# Designing a minibinder for TusD

The target is the sulfurtransferase complex subunit TusD from Alteromonas.

Target sequence: MKTVSCLITSSPEHALRMQEALFTLRTFLSAGHAINNVFFYQAGCANANGYLHVPSDEFNANTAWREFSLEFNIPLLVCVSSAEKRGVIDTALSHEYEANGYNLHQPFEQVGIGEFFTRLHDADKLVQF

Starting binder: MSKIRVKALKKAFATYPGQTEEIKKHLKRIFGKEIEEFDDDELTRAFDIFLRFRERKQAEELQ

All structures and outcomes here come from computational predictions rather than measurements.

## Helices 1 and 3

What does mutating the binder from I to H at position 4, F to V at 47 and L to S at 51 do to its affinity? It sharply lowers predicted affinity. The binder's I4 rests on the target's H121, while its F47 and L51 cover a largely hydrophobic target patch of L7, Y41, I113, F116 and F117. The variant has no reliable docked position, plausibly because smaller side chains leave that patch uncovered, though the mutations cannot be separated.

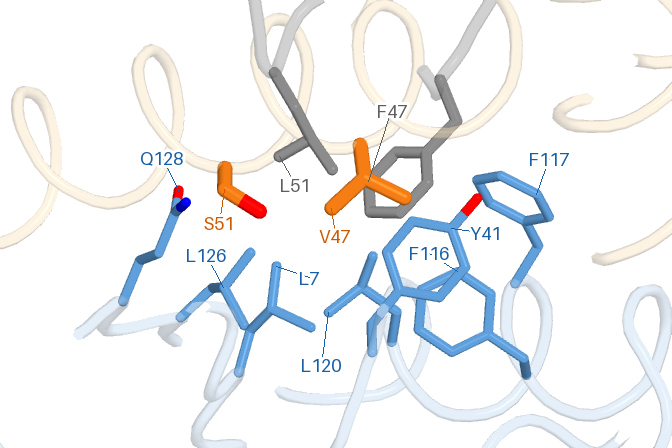
F to V at 47 and L to S at 51 near target L7, Y41, F116 and F117, with old side chains gray, new ones orange and target residues blue. The close-ups each come from a single predicted structure, whose polar contacts are dashed; the text follows the consensus of the predictions, so the two can differ.

Is the variant with R to H at position 54 a weaker or stronger partner? Weaker, the prediction suggests. On helix 3, the binder's R54 lies against the target's Q128 and hydrogen bonds to it. Histidine only grazes Q128, probably because it lacks the reach.

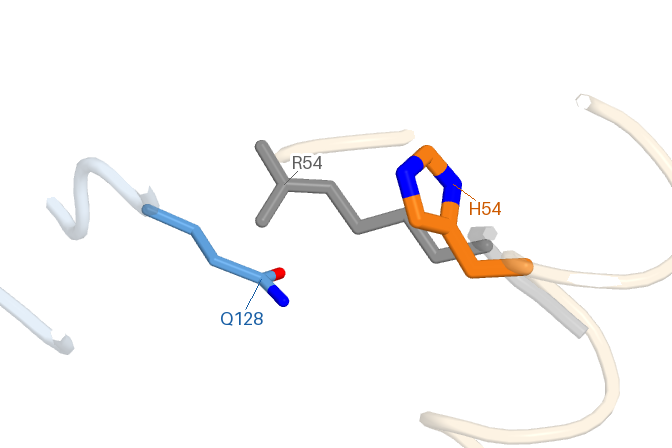
R to H at 54 beside target Q128.

How does A to N at position 8 fare against the parent, the best design so far? It fares better in the prediction and becomes the new parent. On helix 1, A8 touches the target's F117, L120 and H121, whereas N8 keeps only F117. Meanwhile, the binder's I4 gains target I113 and F117, and its T15 gains target L120. This packing may outweigh losses elsewhere, including hydrogen bonds from the binder's K11.

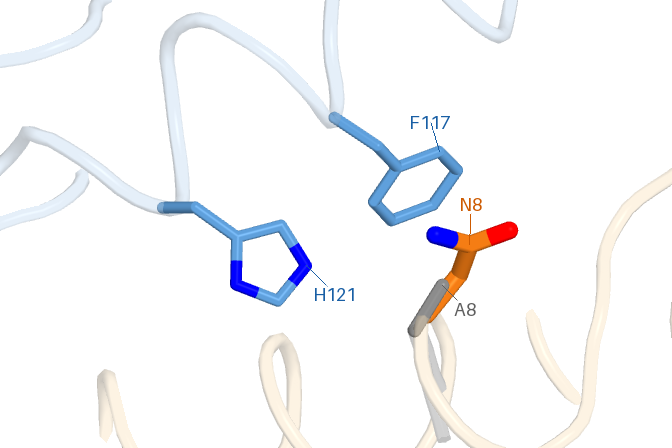
A to N at 8 near target F117 and H121, with the old binder laid onto the new pose.

Is complex formation favored by I to S at position 4, K to R at 11 and E to A at 55? It is predicted to be strongly disfavored, and no convincing complex emerges. Serine removes the hydrophobic bulk that meets target I113 and F117, alanine cannot keep the salt bridge to target R17, and arginine changes the group beside target L120 and H121. Any of these could matter.

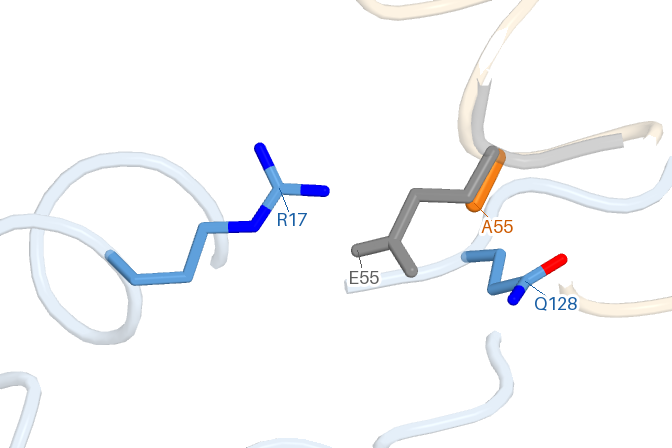
E to A at 55 near target R17 and Q128, with the variant laid onto the parent's pose.

Should we expect A to R at position 12, L to M at 51 and R to E at 54 to keep, gain or lose binding? A large loss is expected, with the binder's placement left uncertain. In the parent, L51 sits against target L7, Y41 and Q128, and R54 hydrogen bonds to the backbone of target L126. Glutamate cannot donate such a bond, and arginine at 12 may crowd target F117 and L120.

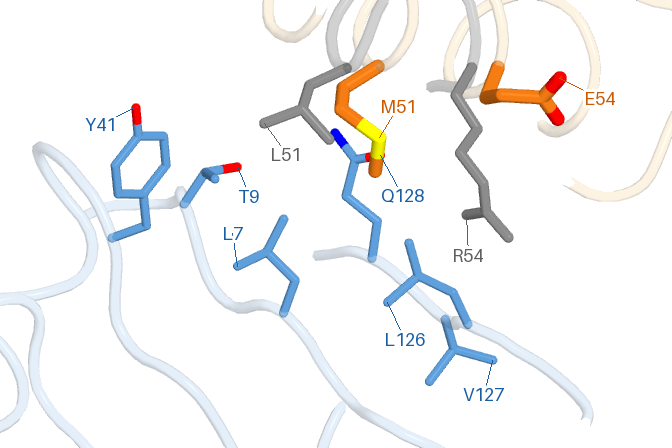
L to M at 51 and R to E at 54 near target L7, Y41, L126 and Q128, overlaid on the parent's pose.

Do N to I at position 8, A to L at 12 and R to W at 54 improve complementarity? No, predicted binding worsens greatly, and no dependable pose remains. Branched hydrophobic side chains may fit poorly beside target F117, and a rigid tryptophan may be unable to copy arginine's bond to target L126.

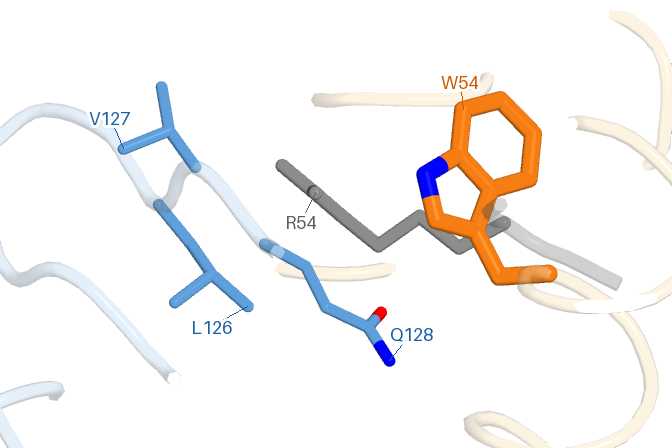
R to W at 54 beside target L126, V127 and Q128.

What do S to T at position 2, R to K at 54 and E to K at 55 do to affinity? They lower it steeply in the prediction, leaving the docking unresolved. The first two are conservative changes beside target G112 and L126. The third turns a salt bridge with target R17 into a possible repulsion, making it a suspect, though it is never tested alone.

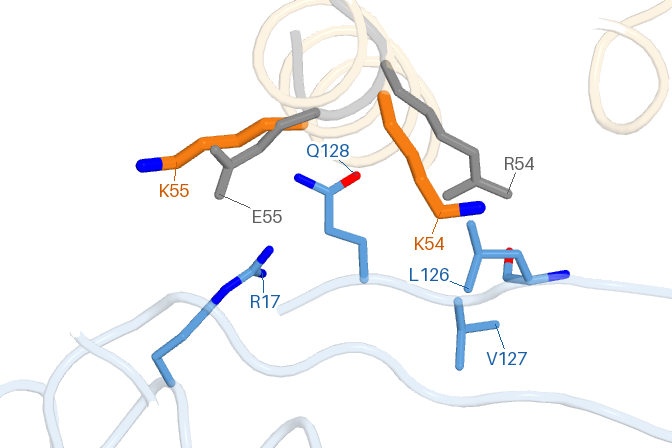
R to K at 54 and E to K at 55 near target R17, L126 and Q128, overlaid on the parent's pose.

## Around the target's F117

Does A to V at position 12 make a weaker or stronger partner? Weaker, as modelled. The binder's A12 just brushes target F117 and L120. Valine reaches target L126, but the binder shifts: its N8 gains hydrogen bonds to the target backbone while its I4, K11 and T15 lose packing. The extra bulk seems to unsettle helix 1.

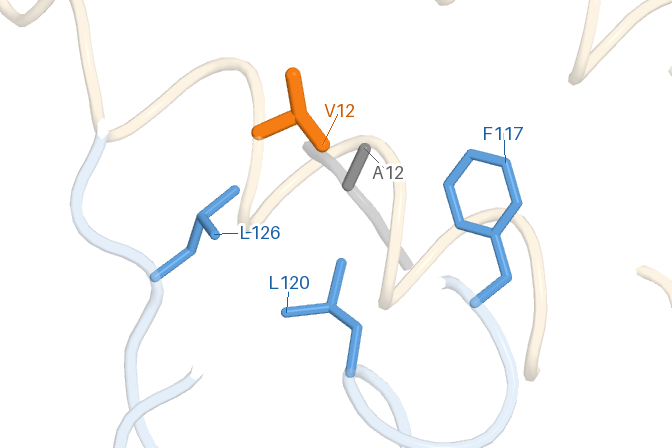
A to V at 12 among target F117, L120 and L126.

How does the variant with I to V at position 4, N to A at 8 and F to L at 47 compare with the parent? It is predicted to fare better, and all three mutations carry forward. In a shifted pose, V4 meets target H121, A8 again nestles among target F117, L120 and H121, and L47 lies on target F116 and F117. The binder's R5, K7 and K11 also gain interactions. Alanine's return suggests that the best residue at 8 may depend on the rest of the interface.

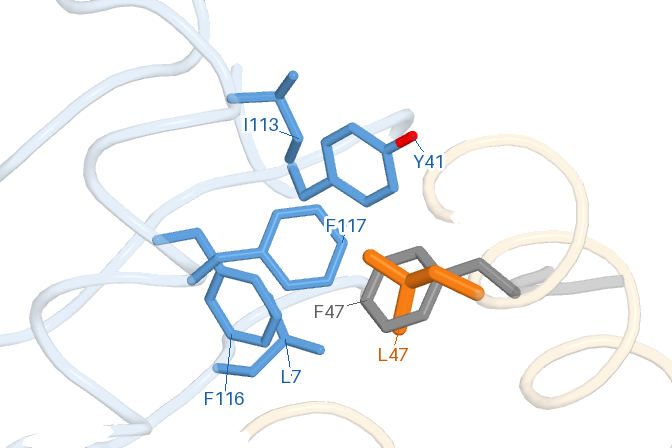
F to L at 47 near target Y41, I113, F116 and F117.

Is complex formation favored or disfavored by R to Y at position 5? Disfavored, according to the prediction. Tyrosine keeps arginine's contact with target F117 and adds target G114, so the contacts do not explain the decline.

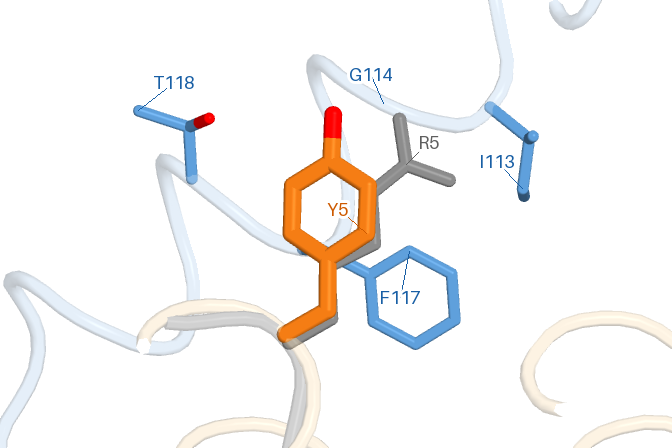
R to Y at 5 near target I113, G114, F117 and T118.

Would V to N at position 4, A to V at 8 and R to A at 54 keep, gain or lose binding? The variant is expected to lose a great deal. N4 hardly reaches target H121, V8 keeps alanine's partners, and A54 bonds to target Q128 only through backbone. The binder moves, making new contacts but losing those of its K7 with target H121, T44 with I113 and L47 with F116, apparently a poor trade.

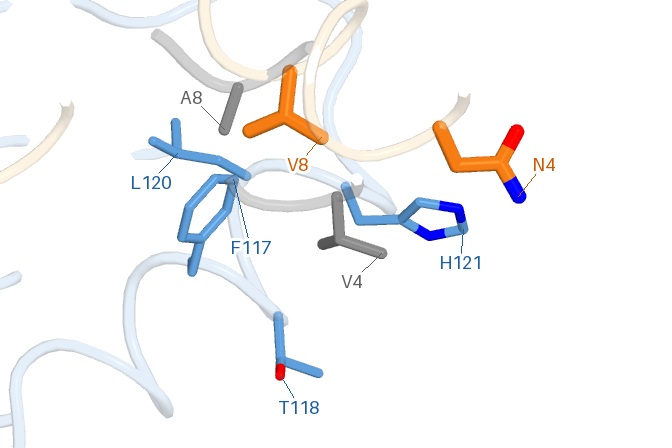
A to V at 8 and V to N at 4 near target F117, L120 and H121.

Does R to N at position 5 improve the fit? No, computed binding is far worse. Both side chains touch target F117, so the contacts offer no clear reason. Asparagine's low helix propensity could contribute.

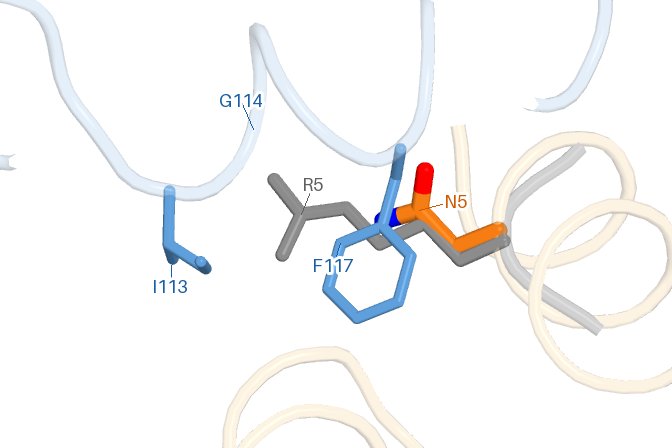
R to N at 5 near target I113, G114 and F117.

## The middle of helix 3

What does D to V at position 48 do to affinity? Predicted affinity falls sharply, and the binder cannot be placed reliably. Its D48 hydrogen bonds to target Y41 and Q42, which valine's side chain cannot do. This lone mutation suggests that the polar pairing matters.

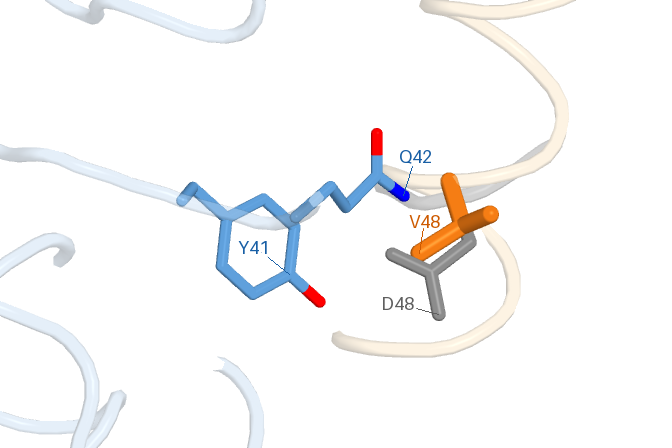
D to V at 48 beside target Y41 and Q42, overlaid on the parent's pose.

Is the variant with L to V at position 47 a weaker or stronger partner? Much weaker, by prediction, with no trustworthy pose. The binder's L47 reaches the rings of target F116 and F117. Valine is hydrophobic too, but is probably too short, and its beta branching suits helices less well.

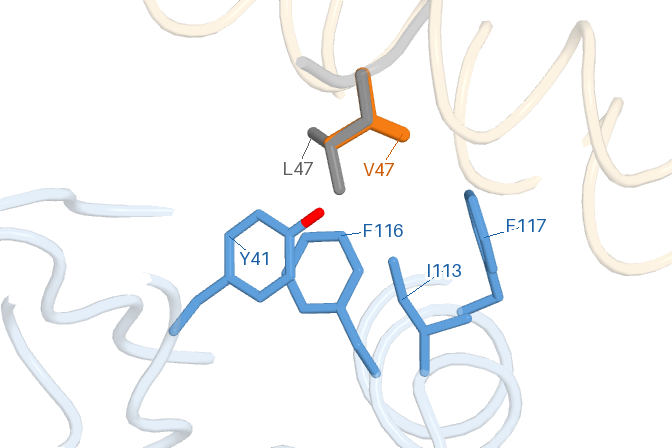
L to V at 47 near target Y41, I113, F116 and F117.

## The edges of the interface

How do K to R at position 7, A to L at 8 and K to R at 11 fare against the parent? Far worse in the prediction, which finds no clear binding mode. The binder's K7 leans on target H121, and its K11 hydrogen bonds to the backbone of target L120, H121 and A123. Arginine preserves charge but alters geometry, while leucine may overfill alanine's space.

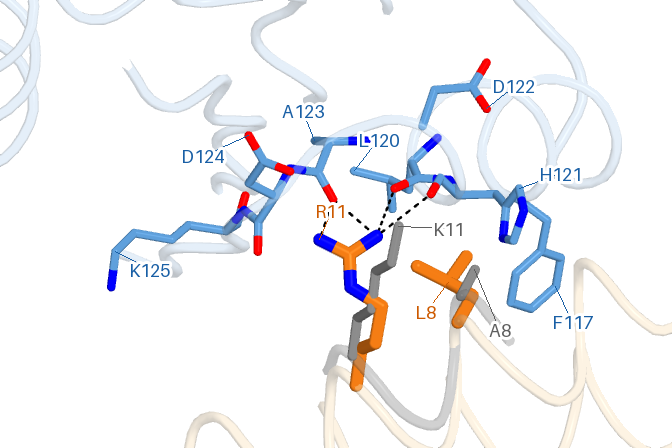
K to R at 11 and A to L at 8 near target F117, L120, H121 and A123.

Do R to H at position 5, K to L at 7 and K to A at 11 favor complex formation? They heavily disfavor it, as computed, leaving the pose in doubt. The first two alter side chains resting on target F117 and H121. The third removes the amino group that bonds to the target backbone, a plausible part of the loss.

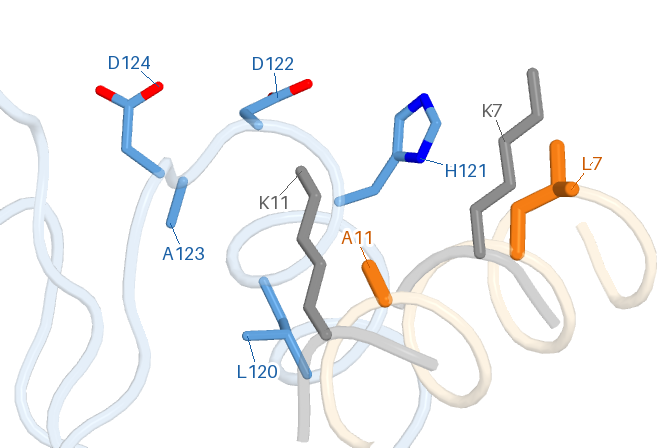
K to A at 11 and K to L at 7 near target L120, H121 and A123.

Is R to K at position 54 expected to keep, gain or lose binding? It is expected to gain, and this variant becomes the parent. Lysine retains the hydrogen bond to target Q128 without arginine's packing, so the contacts leave the gain unexplained. The earlier loss involving K54 may reflect its companion mutations or that parent's different pose.

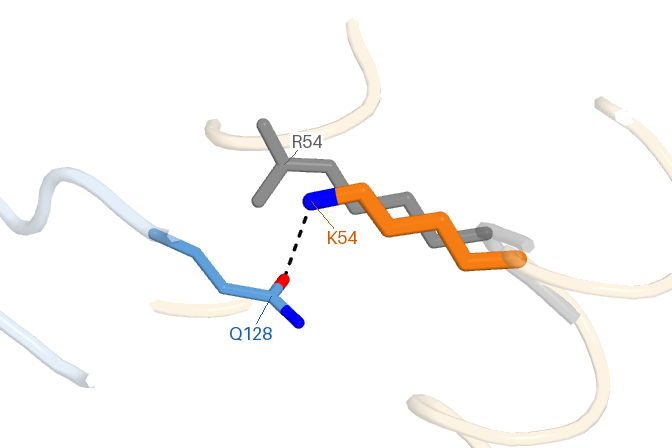
R to K at 54 beside target Q128.

Do R to Y at position 5, F to M at 38 and R to E at 52 improve complementarity? Yes, predicted binding improves, and all three are kept. Y5 adds target G114 to the F117 contact, just as when it fared worse alone. Binder positions 38, in a loop, and 52, on helix 3, make no consistent target contact before or after. They may act indirectly, or K54 may change tyrosine's effect, so no single mutation earns the credit.

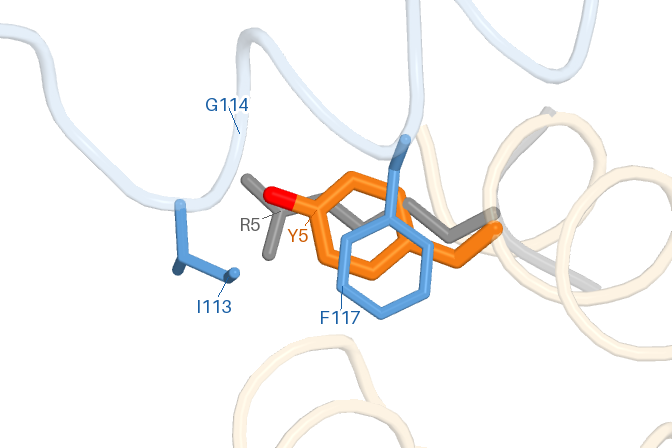
R to Y at 5 near target I113, G114 and F117.

## What TusD wants from a binder

This last variant is the best overall, with far better predicted binding than the start.

Final binder: MSKVYVKALKKAFATYPGQTEEIKKHLKRIFGKEIEEMDDDELTRALDIFLEFKERKQAEELQ

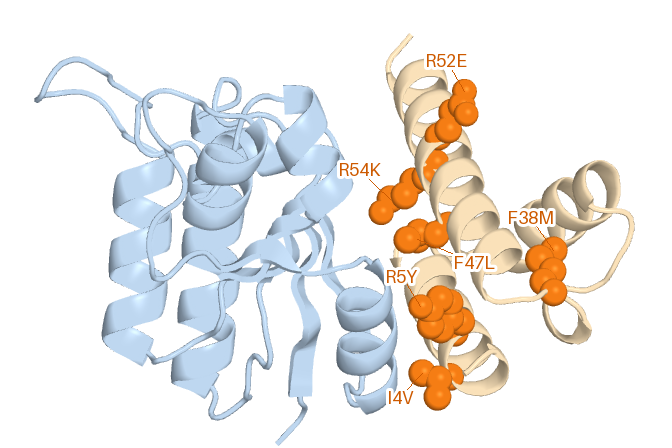
The final complex, with the target pale blue, the binder pale orange and side chains that differ from the start as orange spheres.

The predictions favor a hydrophobic center shared between two helices. On helix 1, compact V4 and A8 together fit against target F117, L120 and H121. On helix 3, L47 covers target F116 and F117, and L51 covers target L7 and Y41.

Around that center they favor specific polar partners: D48 for target Y41, a long, flexible donor such as K54 for target Q128, and K11 for the backbone at the end of the target's helix. Support for binder positions 4, 11 and 51 is less direct, since they change only alongside others. Tyrosine at 5 is favored only in the final combination.

The predictions argue against valine at binder positions 12, 47 or 48, asparagine at 5 and histidine at 54, each of which loses ground alone. Bulky hydrophobic residues at 8 also deserve caution, although they appear only with other mutations.